The target was a tetratricopeptide TPR_1 repeat-containing protein from Bacteroidota: MNRLEKLHEFLNAEPNDPFLKYALATEYLRINNHQEALKFYLDLVKNHEDYVGTYYHLGKLYEALGEKEKALATYEKGIDVARKIKDQHALSELLGVYNNLQDELYD

The starting binder was an antibody Fv: VH: EVQLVQSGAEVKKPGASVKVSCKASGYTYILSHIHWVRQAPGQGLEWIGGIRRNTGKHVYRRKFQGRVTMTADTSTSTVYMELSSLRSEDTAVYYCARSDGATPMGVWGQGTLVTVSS VL: DVQVTQSPSSLSASVGDRVTITCRSSQSLETVDGNNSLSWYLHKPGKAPQLLIYEASTRASGVPDRFSGSGSGTDFTLTISSLQPEDFATYYCMQYRGRPFTFGQGTKVEIK

Structure prediction before any mutation:
């Protein structure tokens, strides 16, 4: 059973587990299936808003796909979440990619 | 919970400059992307540009490049827009508006009337 | 630059009427996630504009459910299902798919 099949099996057993959705999104990225990766990251944003790990990777995926305004919005949401849950590591990381993208788009 | 309060109305002569302030309150001071939008009499809304309060980085609409300067003062949670070489067609209400997350320009200031007349 | 064009430029309606305003973009506003970077604003003279709809169909916080947005790609619609006295205003669409951000010319909704 390949890694995707195993992860889907685990998710079927635990359908509300944000870590499994995150692992699926990451595995789809690894095999260049951006459409499925987006699906699971967007599910995480909708159903597990406080799973802060989502926002960095979704933002980077949007950047890779040329959606820089969506990437900015994604990082802004992640920064808001990181502040709310007091995750200083996530906050610092998100501010970094957010500011870099702003520097690219703004003078 | 977030409010934007702008400076008061201004009357200017052609060739002068005007500097409008926009003071924000709320927990997202350093993340605010502040846009400036104007409405001339009898006209629609026109985007001028935007600035990030945390970095002072900006983007200006090409039409205003060279005449507009946007700055931020993080110690007072205030952004400024300065428009130089004023002409009568610059007479308008100038608004600041804040974007964050998924909501584009979700919070607006009350507007500042700038009148340019001889 | 992306242009957005509203129709009609004005209309007259009575309280309780269903009002439909359209916005057409010169380029697709669709992003890779299937969303659309279009927002709708309400503006009354002497007041600040108010965000009604973003991502073509998502109501902003506190906006009554009589306001709805629809459409994708280049064609978008704002619908007010039952016009209220406070809804007489000028309505603007705005695209934020790319910079510069651009507004439609506005649609003035007047009392009949």
């Amino acid at each position: 059973m390949n890694r995707l099949e195993k992860l889907h099996e685990f998710l079927n057993a635990e359908p509300n587990d944000p870590f499994l959705k995150y692992a699926l999104a990451t595995e789809y990225l690894r095999i260049n299936n951006h459409q499925e990766a987006l699906k699971f990251y967007l599910d995480l944003v909708k159903n597990h808003e406080d799973y802060v790990g989502t926002y960095y990777h979704l933002g980077k995926l949007y950047e890779a796909l040329g959606e820089k305004e969506k990437a900015l919005a994604t990082y802004e949401k992640g920064i808001d979440v990181a502040r709310k849950i007091k995750d200083q590591h996530a906050l610092s990381e998100l501010l970094g990619v957010y500011n870099n993208l702003q520097d690219e788009l703004y003078d | 919970e977030v409010q934007l309060v702008q400076s008061g109305a201004e009357v200017k002569k052609p060739g002068a400059s005007v500097k409008v302030s926009c003071k924000a309150s709320g927990y997202t001071y350093i993340l605010s992307h502040i846009h400036w939008v104007r409405q001339a009499p009898g006209q629609g809304l026109e985007w001028i540009g935007g600035i990030r309060r945390n970095t002072g980085k900006h983007v200006y609409r090409r039409k205003f490049q060279g005449r507009v300067t946007m700055t931020a003062d993080t110690s007072t949670s205030t952004v400024y827009m300065e428009l130089s070489s004023l002409r009568s067609e610059d007479t308008a209400v100038y608004y600041c508006a804040r974007s964050d997350g998924a909501t584009p320009m979700g919070v607006w200031g009350q507007g500042t009337l700038v009148t340019v007349s001889s | 630059d992306v242009q957005v064009t509203q129709s009609p430029s004005s209309l007259s309606a009575s309280v309780g009427d269903r009002v439909t305003i359209t916005c057409r973009s010169s380029q697709s506003l669709e992003t890779v996630d299937g969303n659309n970077s279009l927002s709708w604003y309400l503006h009354k003279p002497g007041k600040a504009p108010q965000l009604l709809i973003y991502e073509a169909s998502t109501r902003a916080s506190g906006v009554p459910d009589r306001f709805s947005g629809s459409g994708s790609g280049t064609d978008f619609t704002l619908t007010i299902s039952s016009l209220q006295p406070e809804d007489f205003a000028t309505y603007y669409c705005m695209q934020y798919r790319g910079r510069p951000f651009t507004f439609g010319q506005g649609t003035k909704v007047e009392i009949k």

All structures and binding changes described here were predicted by computation, and none was measured in the laboratory. Numbering is sequential along each chain. Binder residues are marked VH or VL, and unmarked residues belong to the target.

The site was largely helical and rich in acidic side chains. In the starting design, VL Thr31, VL Val32 and VL Asp33 covered a target patch formed by Tyr62, Leu65, Glu67 and Lys70. The heavy chain reached from Glu76, Ile79 and Arg83 across Tyr98 and Gln102 to the target's last residues, Tyr106 and Asp107. Each candidate was made from, and ranked against, the best design up to that point, termed the parent sequence.

## VH Leu31Ile

The substitution VH Leu31Ile, in CDR-H1, left predicted binding essentially unchanged. Leucine had packed against Ile79, while isoleucine reached both Ile79 and Tyr98, and VH His33 gained a hydrogen bond to Glu76. Either aliphatic side chain appeared to suit this hydrophobic patch, and the parent sequence was kept.

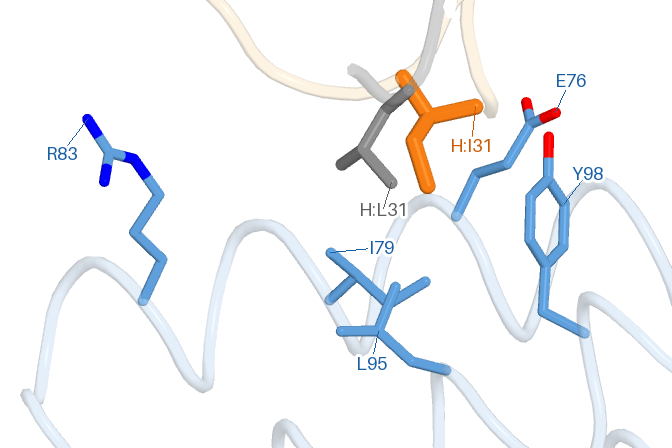
VH Leu31Ile near target Glu76, Ile79 and Tyr98, with the old side chain in gray, the new one in orange and target residues in blue. The close-ups each come from a single predicted structure, whose polar contacts are dashed; a bond that most other predictions lack is treated as absent in the text.

## VH Asn54Thr

In CDR-H2, VH Asn54Thr had a neutral predicted effect and was not adopted. Asparagine had only grazed Asn99 and Gln102, and threonine made no lasting contact, as might be expected of a peripheral position. Elsewhere, VH His33 gained a hydrogen bond to Gln102, while VH Arg52 packed against Tyr98 and lost its salt bridge to Glu76.

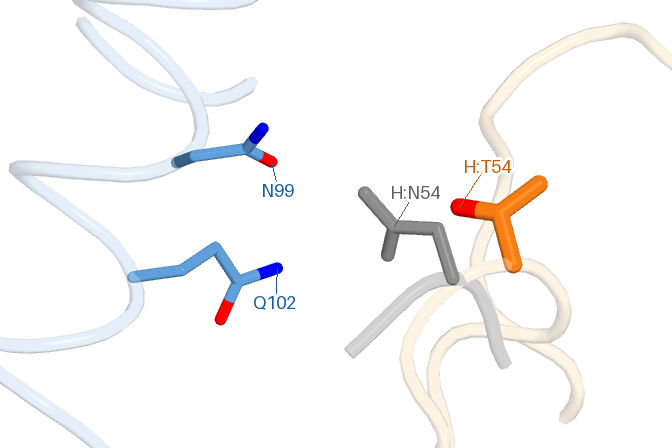
VH Asn54Thr beside target Asn99 and Gln102.

## VL Asp33Trp

The candidate carrying VL Asp33Trp was predicted to bind far more weakly and was discarded. This CDR-L1 aspartate had rested against Tyr62, hydrogen-bonded to it and formed a salt bridge with Lys70. No reliable complex could be modelled with tryptophan, plausibly because it removed the charge and put a bulky ring where a short side chain had fitted.

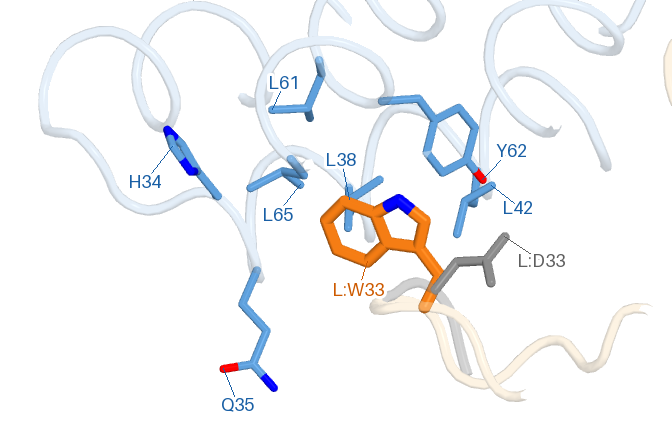
VL Asp33Trp laid onto the parent's pose, with target Leu38, Leu42, Tyr62 and Leu65.

## VH Leu31Ile/Asp100Leu with VL Arg97Trp

Combining VH Leu31Ile/Asp100Leu with VL Arg97Trp greatly reduced predicted binding, so the parent sequence stood. Previously, VH Leu31 had contacted Ile79, VH Asp100 had brushed Glu76, and VL Arg97 had paired with Glu67. The variant could not be placed with confidence. Since VH Leu31Ile alone had been tolerated, the likelier cause was one or both exchanges of a charged CDR3 residue for a hydrophobic one.

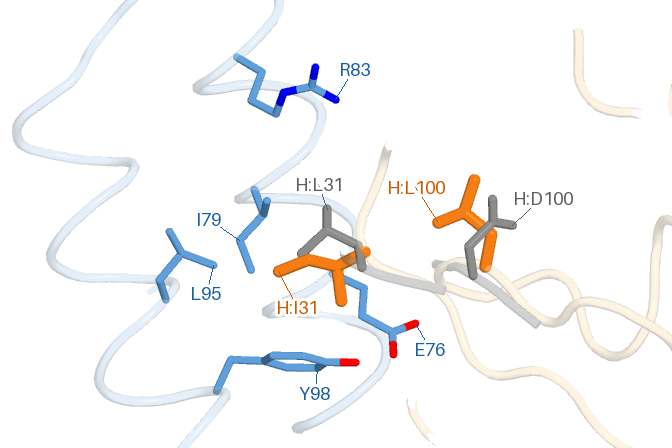
VH Leu31Ile/Asp100Leu with target Glu76, Ile79, Arg83 and Tyr98.

## VH Arg52Gln with VL Asp33Arg

The predicted effect of VH Arg52Gln with VL Asp33Arg was strongly negative, and neither was kept. The original residues had formed salt bridges to Glu76 and Lys70 and hydrogen bonds to Tyr98 and Tyr62, respectively. Glutamine removed one charge, and arginine reversed the other. Repulsion from Lys70 was a reasonable explanation, although no dependable pose emerged and the two effects could not be separated.

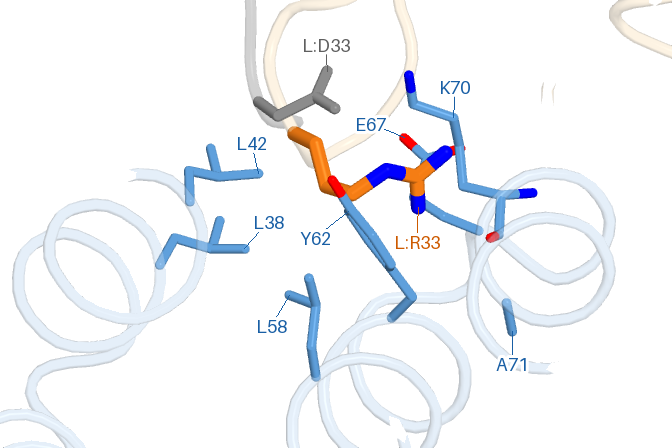
VL Asp33Arg superimposed on the parent's pose, near target Tyr62, Glu67 and Lys70.

## VH Tyr27Arg with VL Thr31Asn

The pairing of VH Tyr27Arg and VL Thr31Asn underperformed by a wide margin in silico and was dropped. VH Tyr27 had lain at the fringe of Asp80 and Arg83, whereas VL Thr31 had packed against Glu67 and Lys70. Asparagine may have fitted that spot less well than the compact, branched threonine, but the new pose was too uncertain to assign the loss to either substitution.

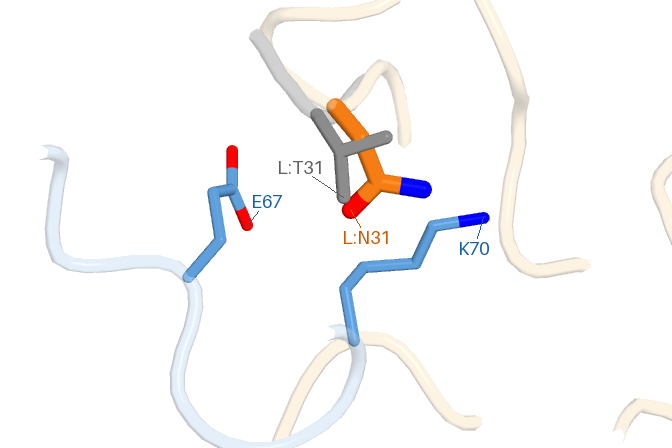
VL Thr31Asn beside target Glu67 and Lys70.

## VH Asn54Tyr/Asp100Tyr

With VH Asn54Tyr/Asp100Tyr, predicted binding was improved, and this candidate became the parent sequence. VH Tyr54 held no steady contact, giving up the asparagine's slight approach to Asn99 and Gln102. In CDR-H3, VH Tyr100 hydrogen-bonded to Asp80, where aspartate had merely skimmed Glu76. A neutral donor probably suited this acidic helix better than a carboxylate, though neither substitution was tested alone. VH Thr55 also engaged Gln102, and VH Arg52 took over the Glu69 salt bridge from VL Arg99.

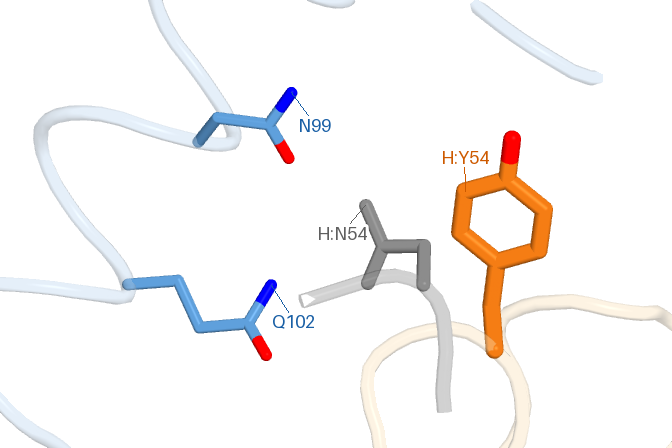
VH Asn54Tyr with target Asn99 and Gln102.

## VL Arg97Gly

VL Arg97Gly, in CDR-L3, reduced predicted binding and was not carried forward. Arginine had formed a salt bridge with Glu67, and glycine offered no stable contact in its place. The result suggested that this charge pair contributed to the interface, although added loop flexibility could also have played a part.

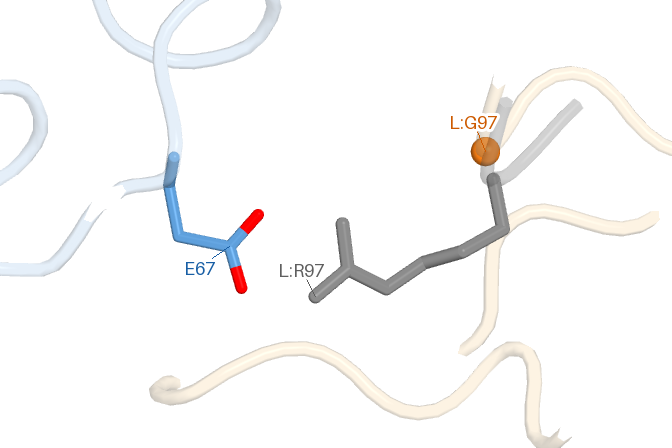
VL Arg97Gly opposite target Glu67.

## VH Tyr29Ser/Ser32Gly/Tyr54Asn

The candidate VH Tyr29Ser/Ser32Gly/Tyr54Asn was predicted to bind far more tightly and replaced the parent sequence. VH Ser29 hydrogen-bonded to Asp80, which tyrosine had hardly reached. VH Gly32 made a backbone hydrogen bond to Glu76 from a previously unengaged position, and the restored VH Asn54 lay loosely against Tyr98, Asn99 and Gln102. Smaller residues may have let CDR-H1 settle closer to the helix, but the gain could be credited only to the set.

Neighbouring contacts shifted too. VH His33 gained a hydrogen bond to Tyr106, and VH Lys57 packed against Asp103. VH Arg52 traded its bonds to Glu69 and Tyr106 for one to Gln102, against which VH Thr55 no longer packed.

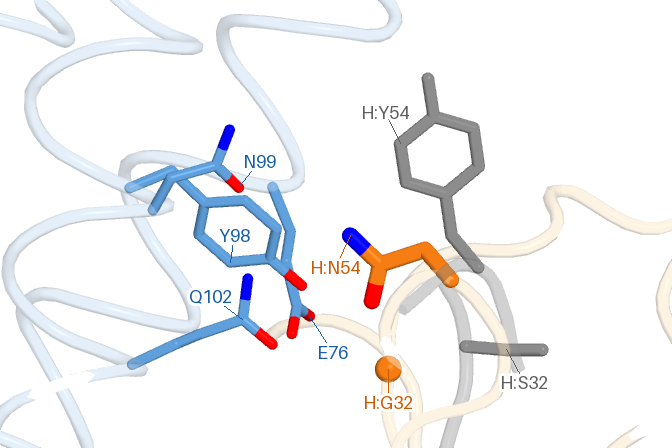
VH Ser32Gly/Tyr54Asn with target Glu76, Tyr98, Asn99 and Gln102.

## VH Ser29Tyr/Leu31His

VH Ser29Tyr/Leu31His had a negative predicted effect and was set aside. Tyrosine leaned on Arg83 in place of the serine's hydrogen bond to Asp80. Histidine kept the leucine's contacts with Glu76, Ile79 and Tyr98 and added its own bond to Asp80, so the contacts alone did not explain the decline. Renewed bulk in the loop, or a polar ring against Ile79, might have been responsible.

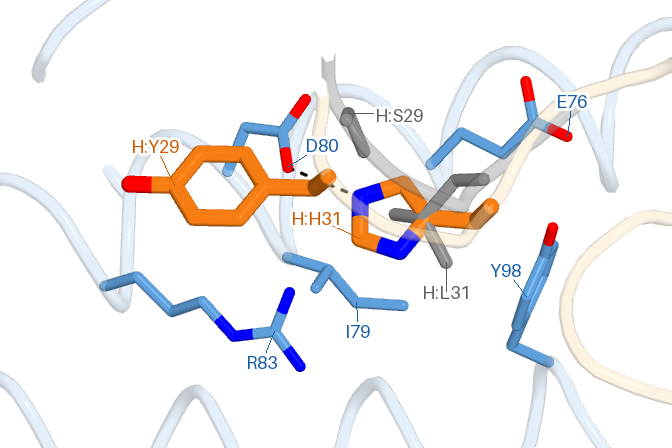
VH Ser29Tyr/Leu31His among target Glu76, Ile79, Asp80, Arg83 and Tyr98.

## VH Lys57Asn/His58Leu

Predicted binding was sharply reduced by VH Lys57Asn/His58Leu, and the parent sequence was retained. Lysine had lain along Asp103, Tyr106 and Asp107 and formed a salt bridge with Asp103, whereas asparagine made only a hydrogen bond to Asp103. Histidine had bonded backbone to backbone with Asp107, but leucine just brushed Tyr106.

Although VL Phe101 gained contact with Glu69, hydrogen bonds were lost from VH Gly32 to Glu76, VL Thr31 to Lys70 and VL Arg99 to the Leu105 backbone. Loosening CDR-H2 from the target's acidic end thus seemed to disturb the wider interface.

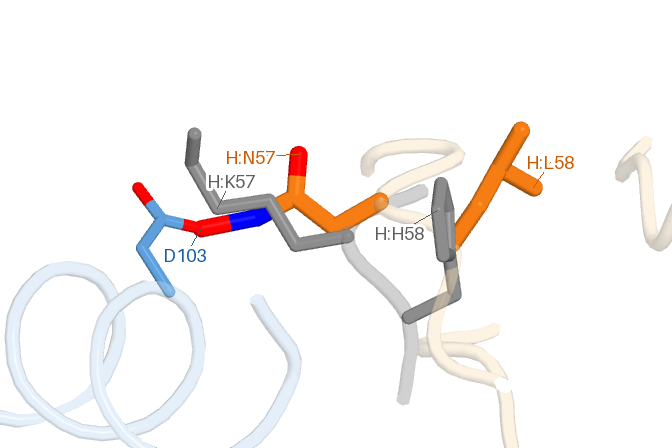
VH Lys57Asn/His58Leu near target Asp103, with the old binder laid onto the new pose.

## VL Thr31Lys

On its own, VL Thr31Lys underperformed severely in silico and was rejected. Threonine had packed against Glu67 and Lys70 and hydrogen-bonded to the latter, while the variant yielded no trustworthy pose. Lysine could in principle have paired with Glu67, but its length and a positive charge beside Lys70 probably counted against it.

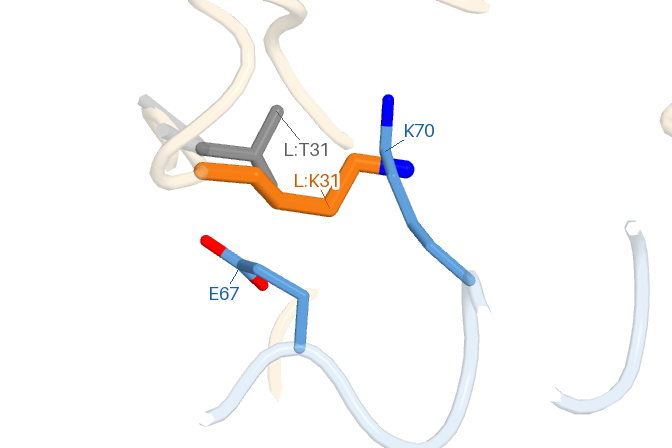
VL Thr31Lys placed on the parent's pose, beside target Glu67 and Lys70.

## VH Asn54Met

VH Asn54Met performed about as well as the parent sequence in silico and did not displace it. Methionine packed against Tyr98, where asparagine had made only glancing contact with Tyr98, Asn99 and Gln102. As with threonine earlier, the position appeared tolerant, and the added hydrophobic contact brought no evident benefit.

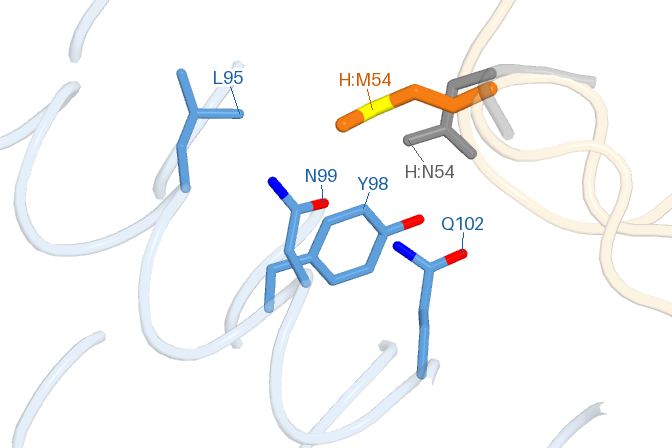
VH Asn54Met with target Leu95, Tyr98, Asn99 and Gln102.

## VH Arg52Phe/His58Ala

After VH Arg52Phe/His58Ala, predicted binding was about the same, and the parent sequence remained. Arginine's salt bridge to Glu76 and hydrogen bonds to Tyr98 and Gln102 gave way to phenylalanine packing against Leu72, Gln102 and Leu105. Alanine lost the histidine's bonds to Asp107 and scarcely met Tyr106. VH His33 left Tyr106 and VH Lys57 shifted from Asp107 to Gln102, while VH Thr55 reached Asn99 and VH Val59 reached Leu105.

New packing may have offset the lost polar bonds. That VH His58 was dispensable here also hinted, without proof, that losing VH Lys57 had mattered more in the earlier pair.

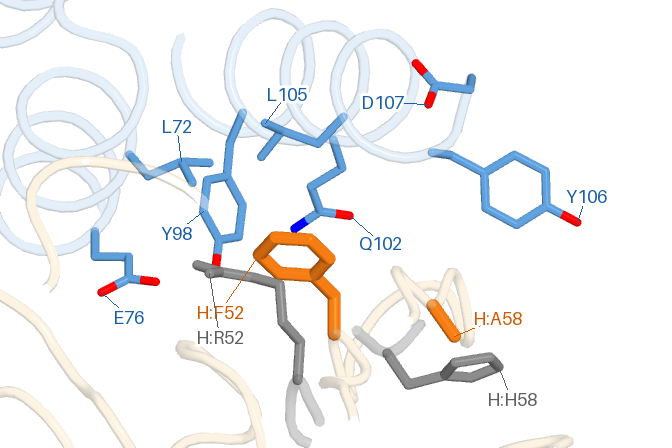
VH Arg52Phe/His58Ala with target Leu72, Glu76, Gln102, Leu105, Tyr106 and Asp107.

## VH Val59Glu with VL Val32Gln/Asp33Gln

The candidate joining VH Val59Glu to VL Val32Gln/Asp33Gln was predicted to bind much more weakly and was not kept. VH Val59 had rested on Tyr106, VL Val32 had covered Tyr62, Leu65 and Glu67, and VL Asp33 had bonded to Tyr62 and Lys70. Without a reliable pose, the cause could only be inferred: both valines had become polar, a salt bridge was no longer possible, and a new carboxylate had been introduced near the target's acidic end.

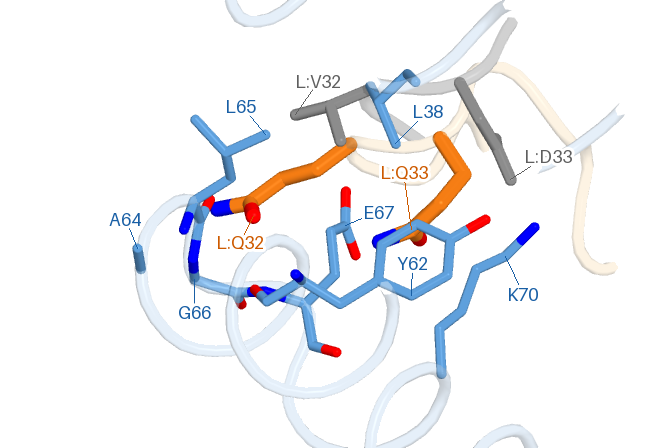
VL Val32Gln/Asp33Gln overlaid on the parent's pose, with target Tyr62, Leu65, Glu67 and Lys70.

## VH His33Leu

VH His33Leu outperformed the parent sequence in silico and was adopted. Histidine had both packed against Tyr106 and hydrogen-bonded to it, and leucine kept only the packing. Meanwhile, VH Arg52 exchanged its hydrogen bond to Gln102 for one to Tyr106 and a salt bridge with Glu69. Leucine may have offered the aromatic ring a better nonpolar surface while leaving its hydroxyl free for the arginine.

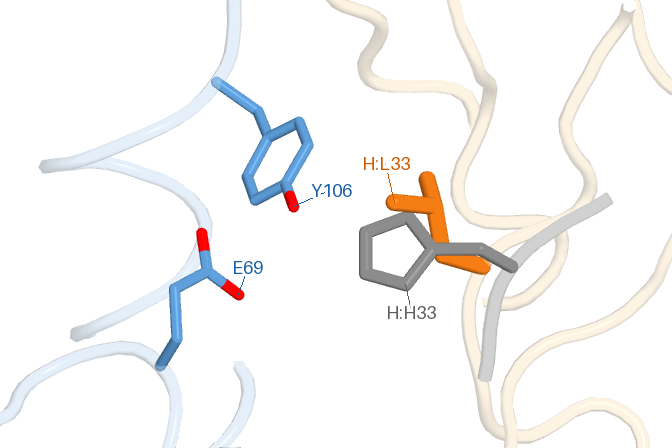
VH His33Leu beside target Glu69 and Tyr106.

## The resulting design and the target's preferences

This last candidate ranked best overall. It differed from the start by VH Tyr29Ser/Ser32Gly/His33Leu/Asp100Tyr and was predicted to bind far more tightly.

Its sequence was: VH: EVQLVQSGAEVKKPGASVKVSCKASGYTSILGLIHWVRQAPGQGLEWIGGIRRNTGKHVYRRKFQGRVTMTADTSTSTVYMELSSLRSEDTAVYYCARSYGATPMGVWGQGTLVTVSS VL: DVQVTQSPSSLSASVGDRVTITCRSSQSLETVDGNNSLSWYLHKPGKAPQLLIYEASTRASGVPDRFSGSGSGTDFTLTISSLQPEDFATYYCMQYRGRPFTFGQGTKVEIK

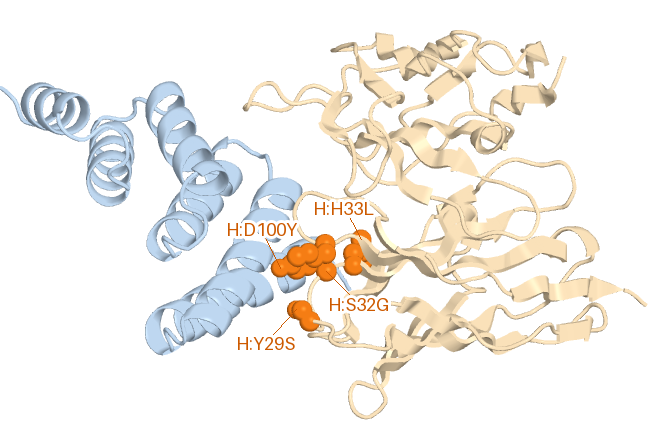
The whole final complex, with the target in pale blue, the binder in pale orange and the side chains that differ from the start as orange spheres.

On the light chain, the predictions favored compact residues and complementary charges. VL Thr31 lay against Glu67 and Lys70, hydrophobic VL Val32 against Tyr62 and Leu65, acidic VL Asp33 at Lys70, and basic VL Arg97 at Glu67. VL Glu55 also paired with Lys70 but was never varied.

On the heavy chain, they favored aliphatic side chains at VH 31 and VH 33, facing Ile79 and Tyr106 respectively. Combined substitutions further supported small residues at VH 29 and VH 32, a neutral donor at VH 100 for Asp80, and lysine at VH 57 for Asp103. VH Arg52 bridged Glu69 and Glu76, although phenylalanine was tolerated alongside VH Ala58, and VH 54 accepted varied side chains.

The changes to avoid, according to the predictions, were added bulk or positive charge beside Lys70, removal of the basic partners of Glu67 and Asp103 and, less certainly, polar replacements for the aliphatic contacts.